# Fitting a helical minibinder to the toxin RelE

The binding site on RelE, an addiction module toxin from Actinomycetes, mixes hydrophobic side chains with charged ones and exposed loop backbone. A binder must cover the greasy patches without leaving the neighboring polar groups buried and unpaired. Here a 90-residue minibinder faces that problem. Nothing was measured in a laboratory: all structures and outcomes are computed.

The target sequence, possibly one domain of the protein: MTWQIELDDDARKALRKLDKPTAQRIVKKLREVEALADPTDMGKPLTANRAGFWVYRVGDYRLVCDIQFGRLVVLVIEVQHRSENYR

The starting binder: NPFERLSEEDLREVQRELGRLARRMEREGEARSEDEAVRTLVSLARRAARNPADLPRKLENLRRLAADVEGENARRAREILERFRRRAAR

Here is the predicted structure of the unmutated complex.
């Protein structure tokens, strides 16, 4: 079974605004996640009750994902630079 | 997704309520919380409040996240979303 990466509109817009090397590093990480039998192996849970939200870090960026086990989809809902936490 | 059944007026109303909530969270410093789930809750509320694209999905994501975040503002988020989920189910 193969996991599919999906990006919601906000995440796609955020990725397009990044410089190319940074965007390429993020895409490489997502391809690594896509290749896992269990995508949670590379991530950290965002919530304690395992609601399916997970975080992956790539340099100074974090990717918030909804891992949808029933659909075998990793949906990227947010791509955020660490410094945006101060706005 | 039950939020897909909301009328345009209900969608605008929930966006206004989430906008007020997001501003409250910002005033209380939660955009800079050490808790990543809290920071993400603020971010999702802001985006839902200002961006109509794919709003029903944004609302469902917010509902699911808020269910597992502690605190007064997470409770407010759950109350708002439950009210509109009930309207959508009428």
């Amino acid at each position: 079974m193969t996991w599919q990466i999906e990006l919601d509109d906000d995440a796609r817009k955020a990725l397009r605004k990044l410089d190319k090397p940074t965007a390429q590093r993020i895409v490489k990480k997502l391809r690594e996640v896509e290749a896992l039998a269990d995508p949670t192996d590379m991530g950290k849970p965002l919530t304690a009750n395992r609601a399916g939200f997970w975080v992956y870090r790539v340099g100074d960026y974090r990717l918030v994902c909804d891992i949808q086990f029933g659909r075998l989809v990793v949906l990227v809902i947010e791509v955020q630079h660490r410094s945006e936490n101060y706005r | 997704n039950p939020f897909e059944r909301l009328s345009e007026e209900d969608l605008r109303e929930v966006q206004r309520e989430l906008g007020r909530l997001a501003r409250r969270m910002e005033r209380e410093g939660e955009a800079r919380s050490e808790d990543e789930a809290v920071r993400t809750l603020v971010s999702l509320a802001r985006r839902a409040a200002r961006n109509p694209a794919d709003l029903p999905r944004k609302l469902e994501n917010l509902r699911r996240l808020a269910a597992d975040v502690e605190g007064e503002n997470a409770r407010r988020a759950r109350e708002i979303l439950e009210r509109f989920r009930r309207r959508a189910a009428r």

Binder helices 2 and 3 form most of the starting interface. On helix 2, E36, A37 and T40 lie against target L46, and L44 meets target I77. On helix 3, N61, R64 and L65 gather around target F53. Salt bridges join binder E36, K58 and R64 to target R62, D10 and D66, respectively. Each round modifies the best design so far, and its substitutions are kept only if the variant ranks higher.

## Round 1: E36P and D68A

With E36P and D68A, the design ranks about level with the start. Proline keeps contact with target L46 but gives up the salt bridge to R62. Alanine still touches target T47 but loses aspartate's hydrogen bonds to T47 and the backbone of A48 and N49. These polar bonds may barely repay the cost of shedding water, or the two changes may offset each other. Neither is kept.

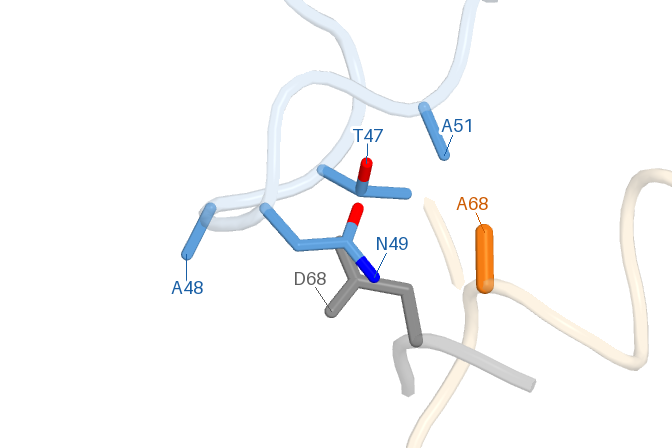
D68A beside target T47, A48 and N49, with the old side chain gray, the new one orange and target residues blue. Only one of the repeated predictions is pictured each time, with dashes for its possible hydrogen bonds; some don't hold up in repeat predictions, and the text doesn't count them.

## Round 2: E36Q and R64E

The pair E36Q and R64E ranks far lower, and the binder cannot be placed reliably. Glutamine removes the charge that paired with target R62. Binder R64 lay against target F53 while bonding to D66 and the A51 backbone, so glutamate there probably turns an attraction to D66 into repulsion.

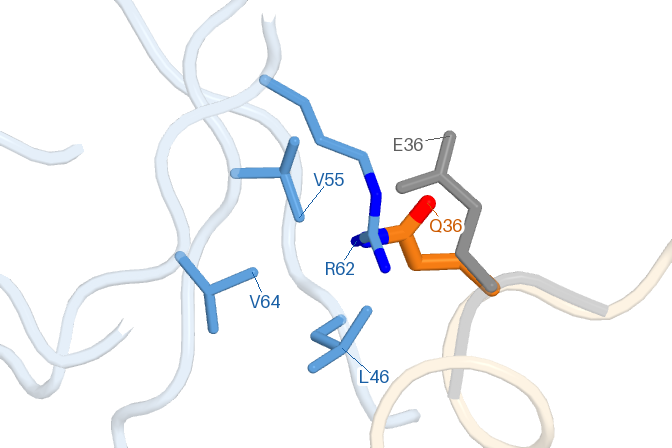
E36Q laid onto the earlier pose, near target L46, V55 and R62.

## Round 3: L65F and D68N

Together, L65F and D68N are computed to be highly unfavorable. No dependable complex emerges. Phenylalanine may be too bulky where leucine met target F53, while asparagine alters the hydrogen bonding offered to the target's T47 loop.

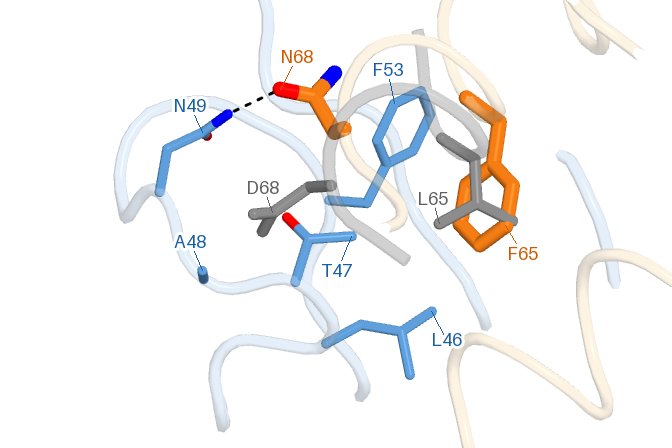
D68N and L65F with target T47, N49 and F53.

## Round 4: A31P and D68G

A variant carrying A31P and D68G is predicted to bind much more weakly, with its position on the target uncertain. Binder A31 only grazed target N85, whereas D68 bonded to the target's T47 loop. The cause may lie in the binder's backbone, since proline restricts a loop and glycine tends to loosen a helix.

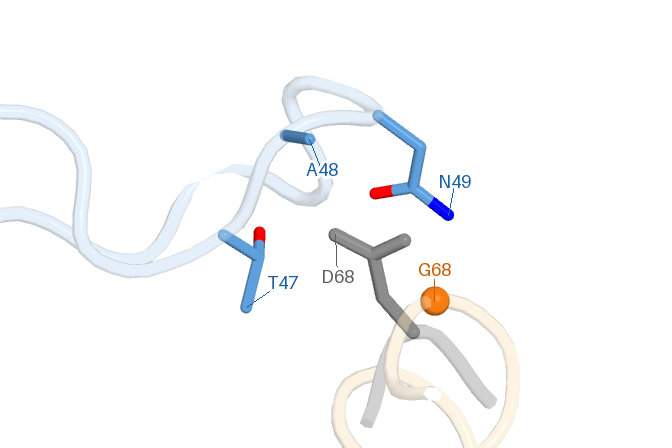
D68G overlaid on the earlier pose, beside target T47, A48 and N49.

## Round 5: A37Y and N51H

After A37Y and N51H, the design ranks lower. Alanine rested on target L46 and asparagine bonded to target D10, but neither replacement holds a steady contact. The binder shifts, losing its salt bridges to target R62 and D10 and its hydrogen bond to T47. Tyrosine may not fit the space that alanine occupied.

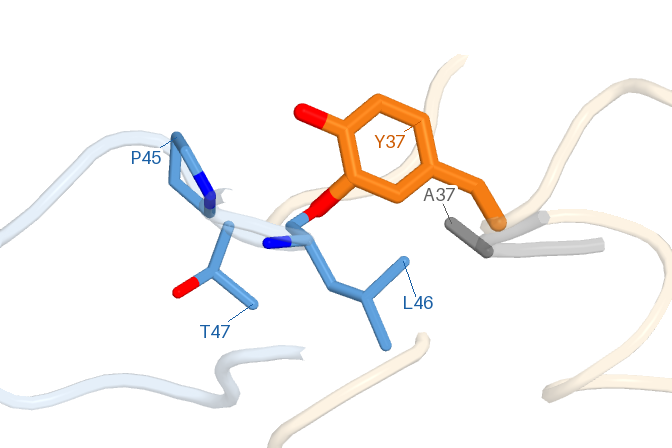
A37Y with target P45, L46 and T47.

## Round 6: R57Y and R64Y

Introducing R57Y and R64Y sends the design far down the ranking and leaves no trustworthy binding mode. The arginines touched target L75 and F53, respectively. Tyrosine can cover such hydrophobic groups in principle, but it is less flexible and cannot replace the salt bridge to target D66.

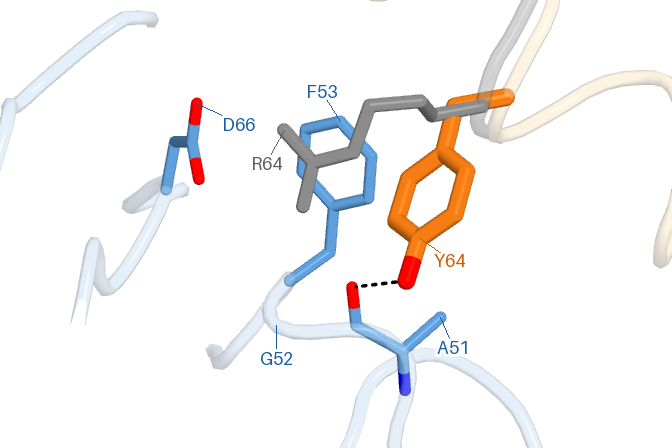
R64Y with target A51, F53 and D66.

## Round 7: E36K and R57P

The substitutions E36K and R57P are computed to be strongly unfavorable, and the complex is poorly defined. Lysine brings a positive charge to the position that paired with target R62. Proline replaces the arginine lying on target L75 and may also distort binder helix 3.

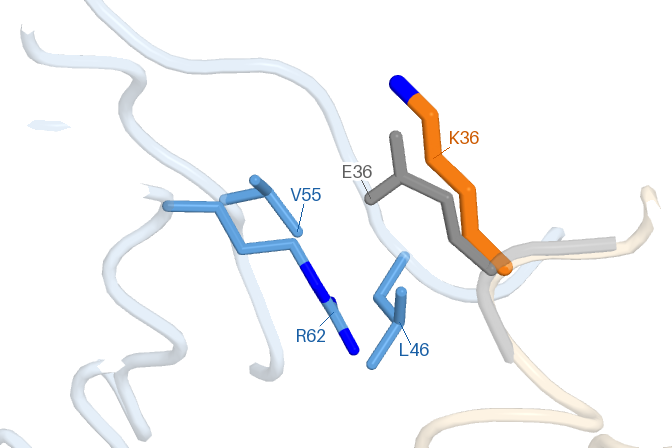
E36K superimposed on the earlier pose, near target L46, V55 and R62.

## Round 8: R47N and D68A

Combining R47N with D68A gives a design that ranks higher and becomes the best so far. On helix 2, arginine merely touched target D10, whereas the shorter asparagine hydrogen-bonds to it. Alanine again trades hydrogen bonds for simple contact with target T47. The new bond is a plausible source of the gain, but neither substitution is tested alone.

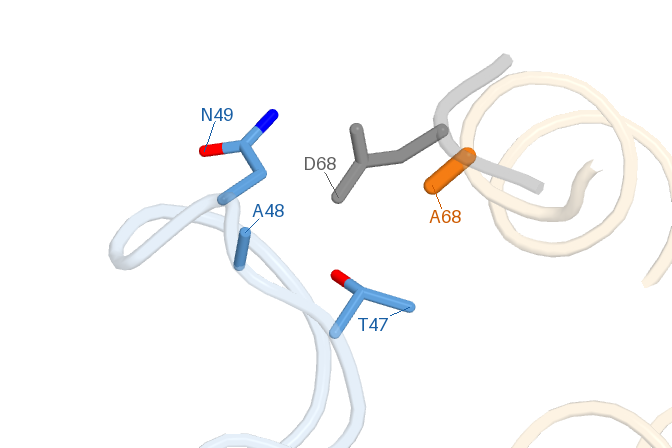
D68A with target T47, A48 and N49.

## Round 9: N47R and N61Q

With N47R and N61Q, the binder is predicted to bind more tightly, and both are carried forward alongside A68. The restored arginine now forms salt bridges with target D10 and E78 and bonds to the I77 backbone. Glutamine keeps the contact with target F53 and adds a hydrogen bond to D66, probably thanks to its extra methylene. Elsewhere, binder N51 and A53 gain contact with target D9, while contacts with target V55 and V64 lapse.

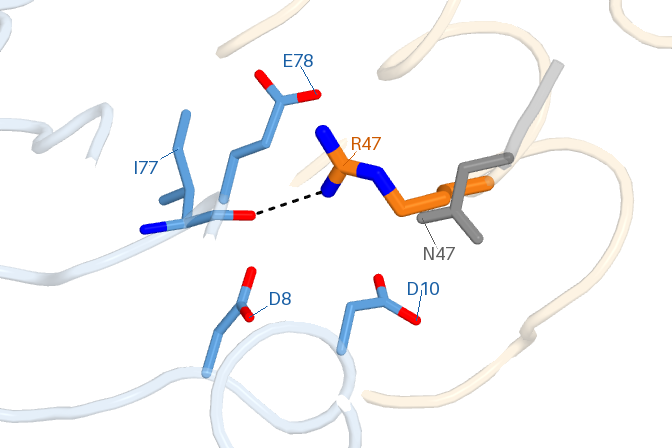
N47R with target D10, I77 and E78.

## Round 10: E26S and Q61E

E26S plus Q61E ranks far below the best design so far, with no reliable placement. Binder E26, on helix 1, had no steady target contact, so contacts say little about its role. Glutamate at 61 would face the acidic target D66, likely replacing a hydrogen bond with repulsion.

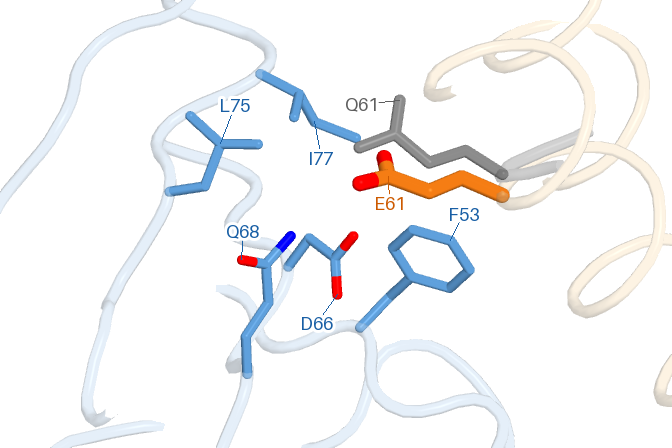
Q61E laid onto the earlier pose, near target F53, D66 and L75.

## Round 11: R64W and L65K

For R64W with L65K, predicted binding is much weaker and the binder's orientation is unresolved. Both original residues lay against target F53. Tryptophan forfeits the salt bridge to target D66, and lysine would put a charge where leucine supplied a nonpolar surface.

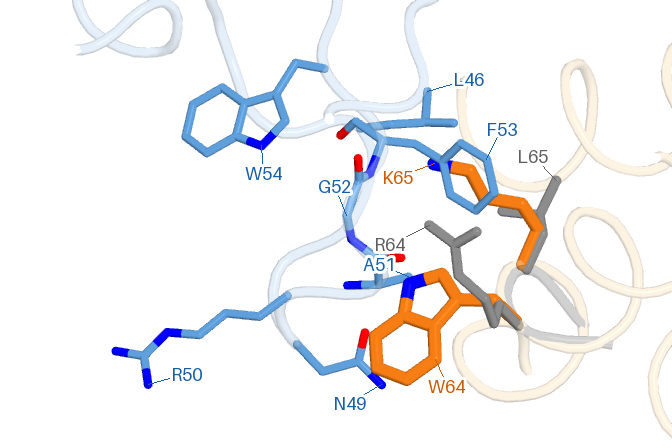
R64W and L65K overlaid on the earlier pose, near target L46, A51 and F53.

## Round 12: A37W and R47Y

The aromatic pair A37W and R47Y is computed to be very unfavorable. Neither ring finds a lasting contact, whereas alanine met target L46 and arginine engaged target D10, I77 and E78. The binder moves and loses hydrogen bonds to target R62, D9 and D10. As in round 5, bulk at position 37 may pry the surfaces apart.

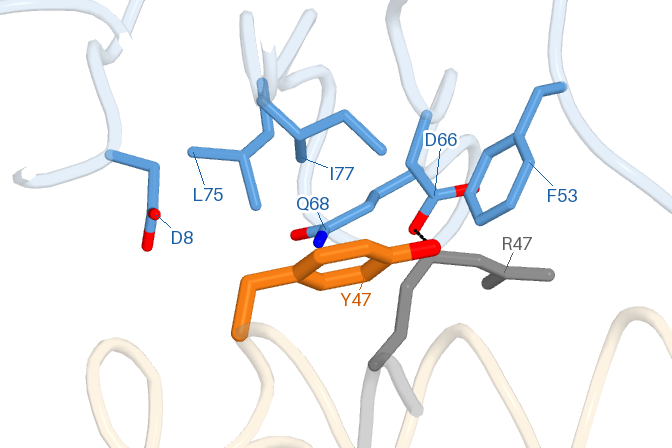
R47Y with the old binder laid onto the new pose, near target D8, F53, L75 and I77.

## Round 13: E36L and L65R

Making E36L and L65R yields a far lower rank and no credible docked structure. Leucine cannot keep the salt bridge to target R62, and arginine puts charge into the hydrophobic contact with target F53. Round 1 lost the same bridge without an overall penalty, which casts more suspicion on L65R.

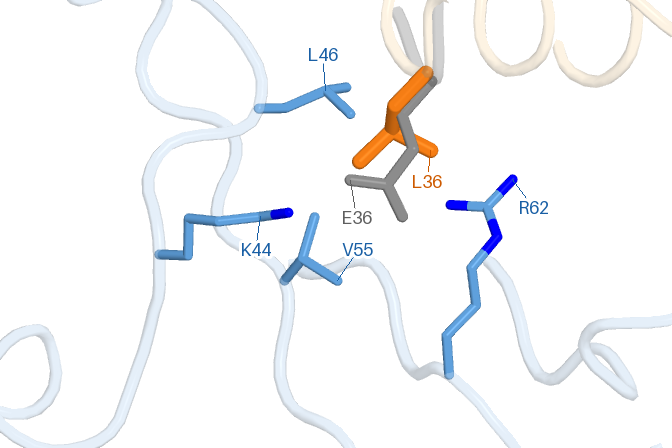
E36L superimposed on the earlier pose, near target K44, L46 and R62.

## Round 14: E26H and R57Y

A binder with E26H and R57Y is predicted to bind far more weakly, in no well-defined position. Tyrosine may fit poorly where arginine met target L75. Binder E26 lacked a steady target partner, so any effect there might act through the binder's own fold.

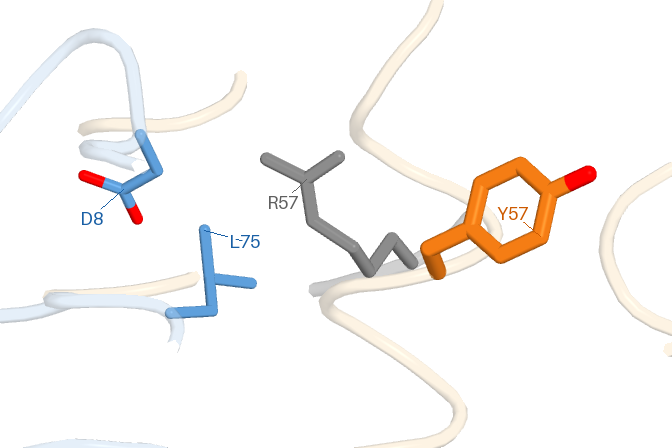
R57Y laid onto the earlier pose, beside target D8 and L75.

## Round 15: K58F and L65R

When K58F accompanies L65R, the design ranks much lower and the modelled complex is unreliable. The chemistry appears mismatched at both positions: a nonpolar ring replaces the lysine paired with target D10, and a charge replaces the leucine against target F53.

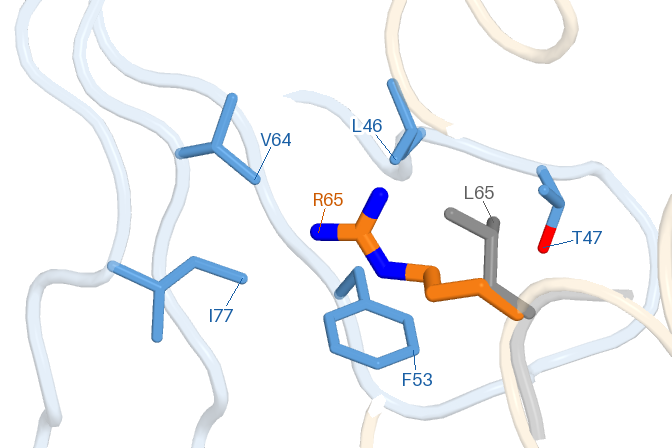
L65R overlaid on the earlier pose, near target L46, F53 and V64.

## Round 16: E36P and R47N

E36P with R47N is computed to be favorable, and both are kept. Proline gives up the salt bridge to target R62 but nestles against L46 and R62, while its backbone bonds to target Q80. Asparagine exchanges arginine's wider network for a hydrogen bond and close contact with target D10.

Nearby, binder T40 switches its hydrogen bond from target R62 to E78, and binder R39 reaches target Q80 and the H81 backbone. Binder N51 lets go of target D10, and binder A53 of target D9. The gain may come from helix 2 settling differently. E36P brought no net gain in round 1, so its value may depend on the residues around it.

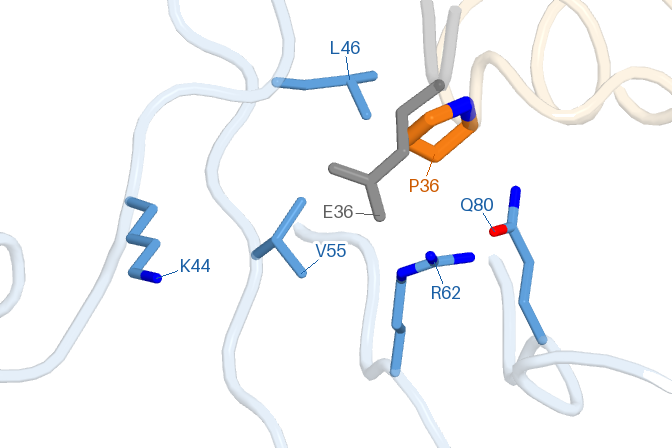
E36P with target L46, R62 and Q80.

## Round 17: A37K and L44K

With A37K and L44K, the design ranks far lower and has no dependable placement. The original side chains covered target L46 and I77. Lysines would probably have to shed water against these hydrophobic residues with little in return.

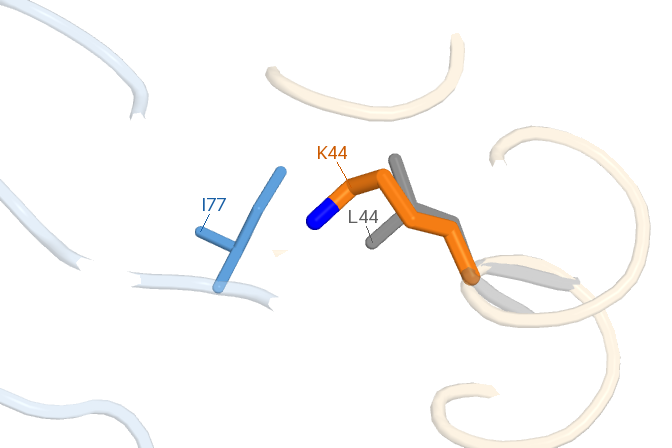
L44K superimposed on the earlier pose, beside target I77.

## What this target wants from a binder

The best design overall comes from round 16. It carries E36P, R47N, N61Q and D68A, ranks far above the start and has a confidently predicted interface.

Its sequence: NPFERLSEEDLREVQRELGRLARRMEREGEARSEDPAVRTLVSLARNAARNPADLPRKLEQLRRLAAAVEGENARRAREILERFRRRAAR

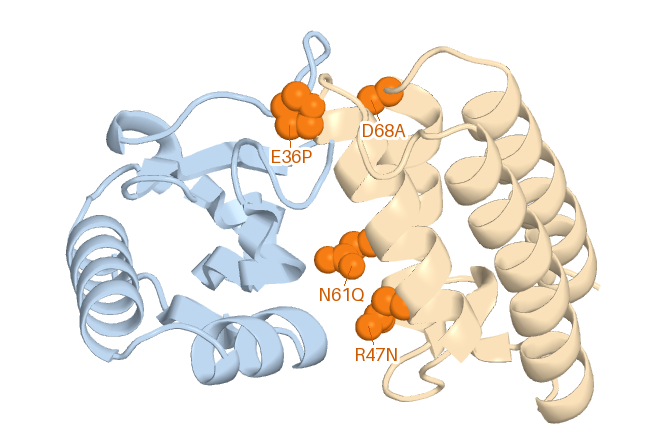
The final complex, with the target pale blue, the binder pale orange and side chains that differ from the start as orange spheres.

Because substitutions came in pairs, preferences at single positions are inferences. The predictions favor nonpolar side chains of modest size over the target's hydrophobic patches: binder P36 and A37 on target L46, binder L44 on target I77, and binder L65 on target F53.

Around these patches, they favor hydrogen-bond donors and positive charges facing the target's acids. Binder Q61 and R64 pair with target D66, binder T40 and S43 with target E78, and binder R57, N51 and N47 with target D8, D9 and D10, respectively. Binder position 47 also accommodates arginine, and alanine suffices at 68.

The predictions argue against aromatic bulk at binder positions 37 and 65, charge at 37, 44 or 65, acids facing target D66, and replacing the basic residues at binder positions 57, 58 and 64.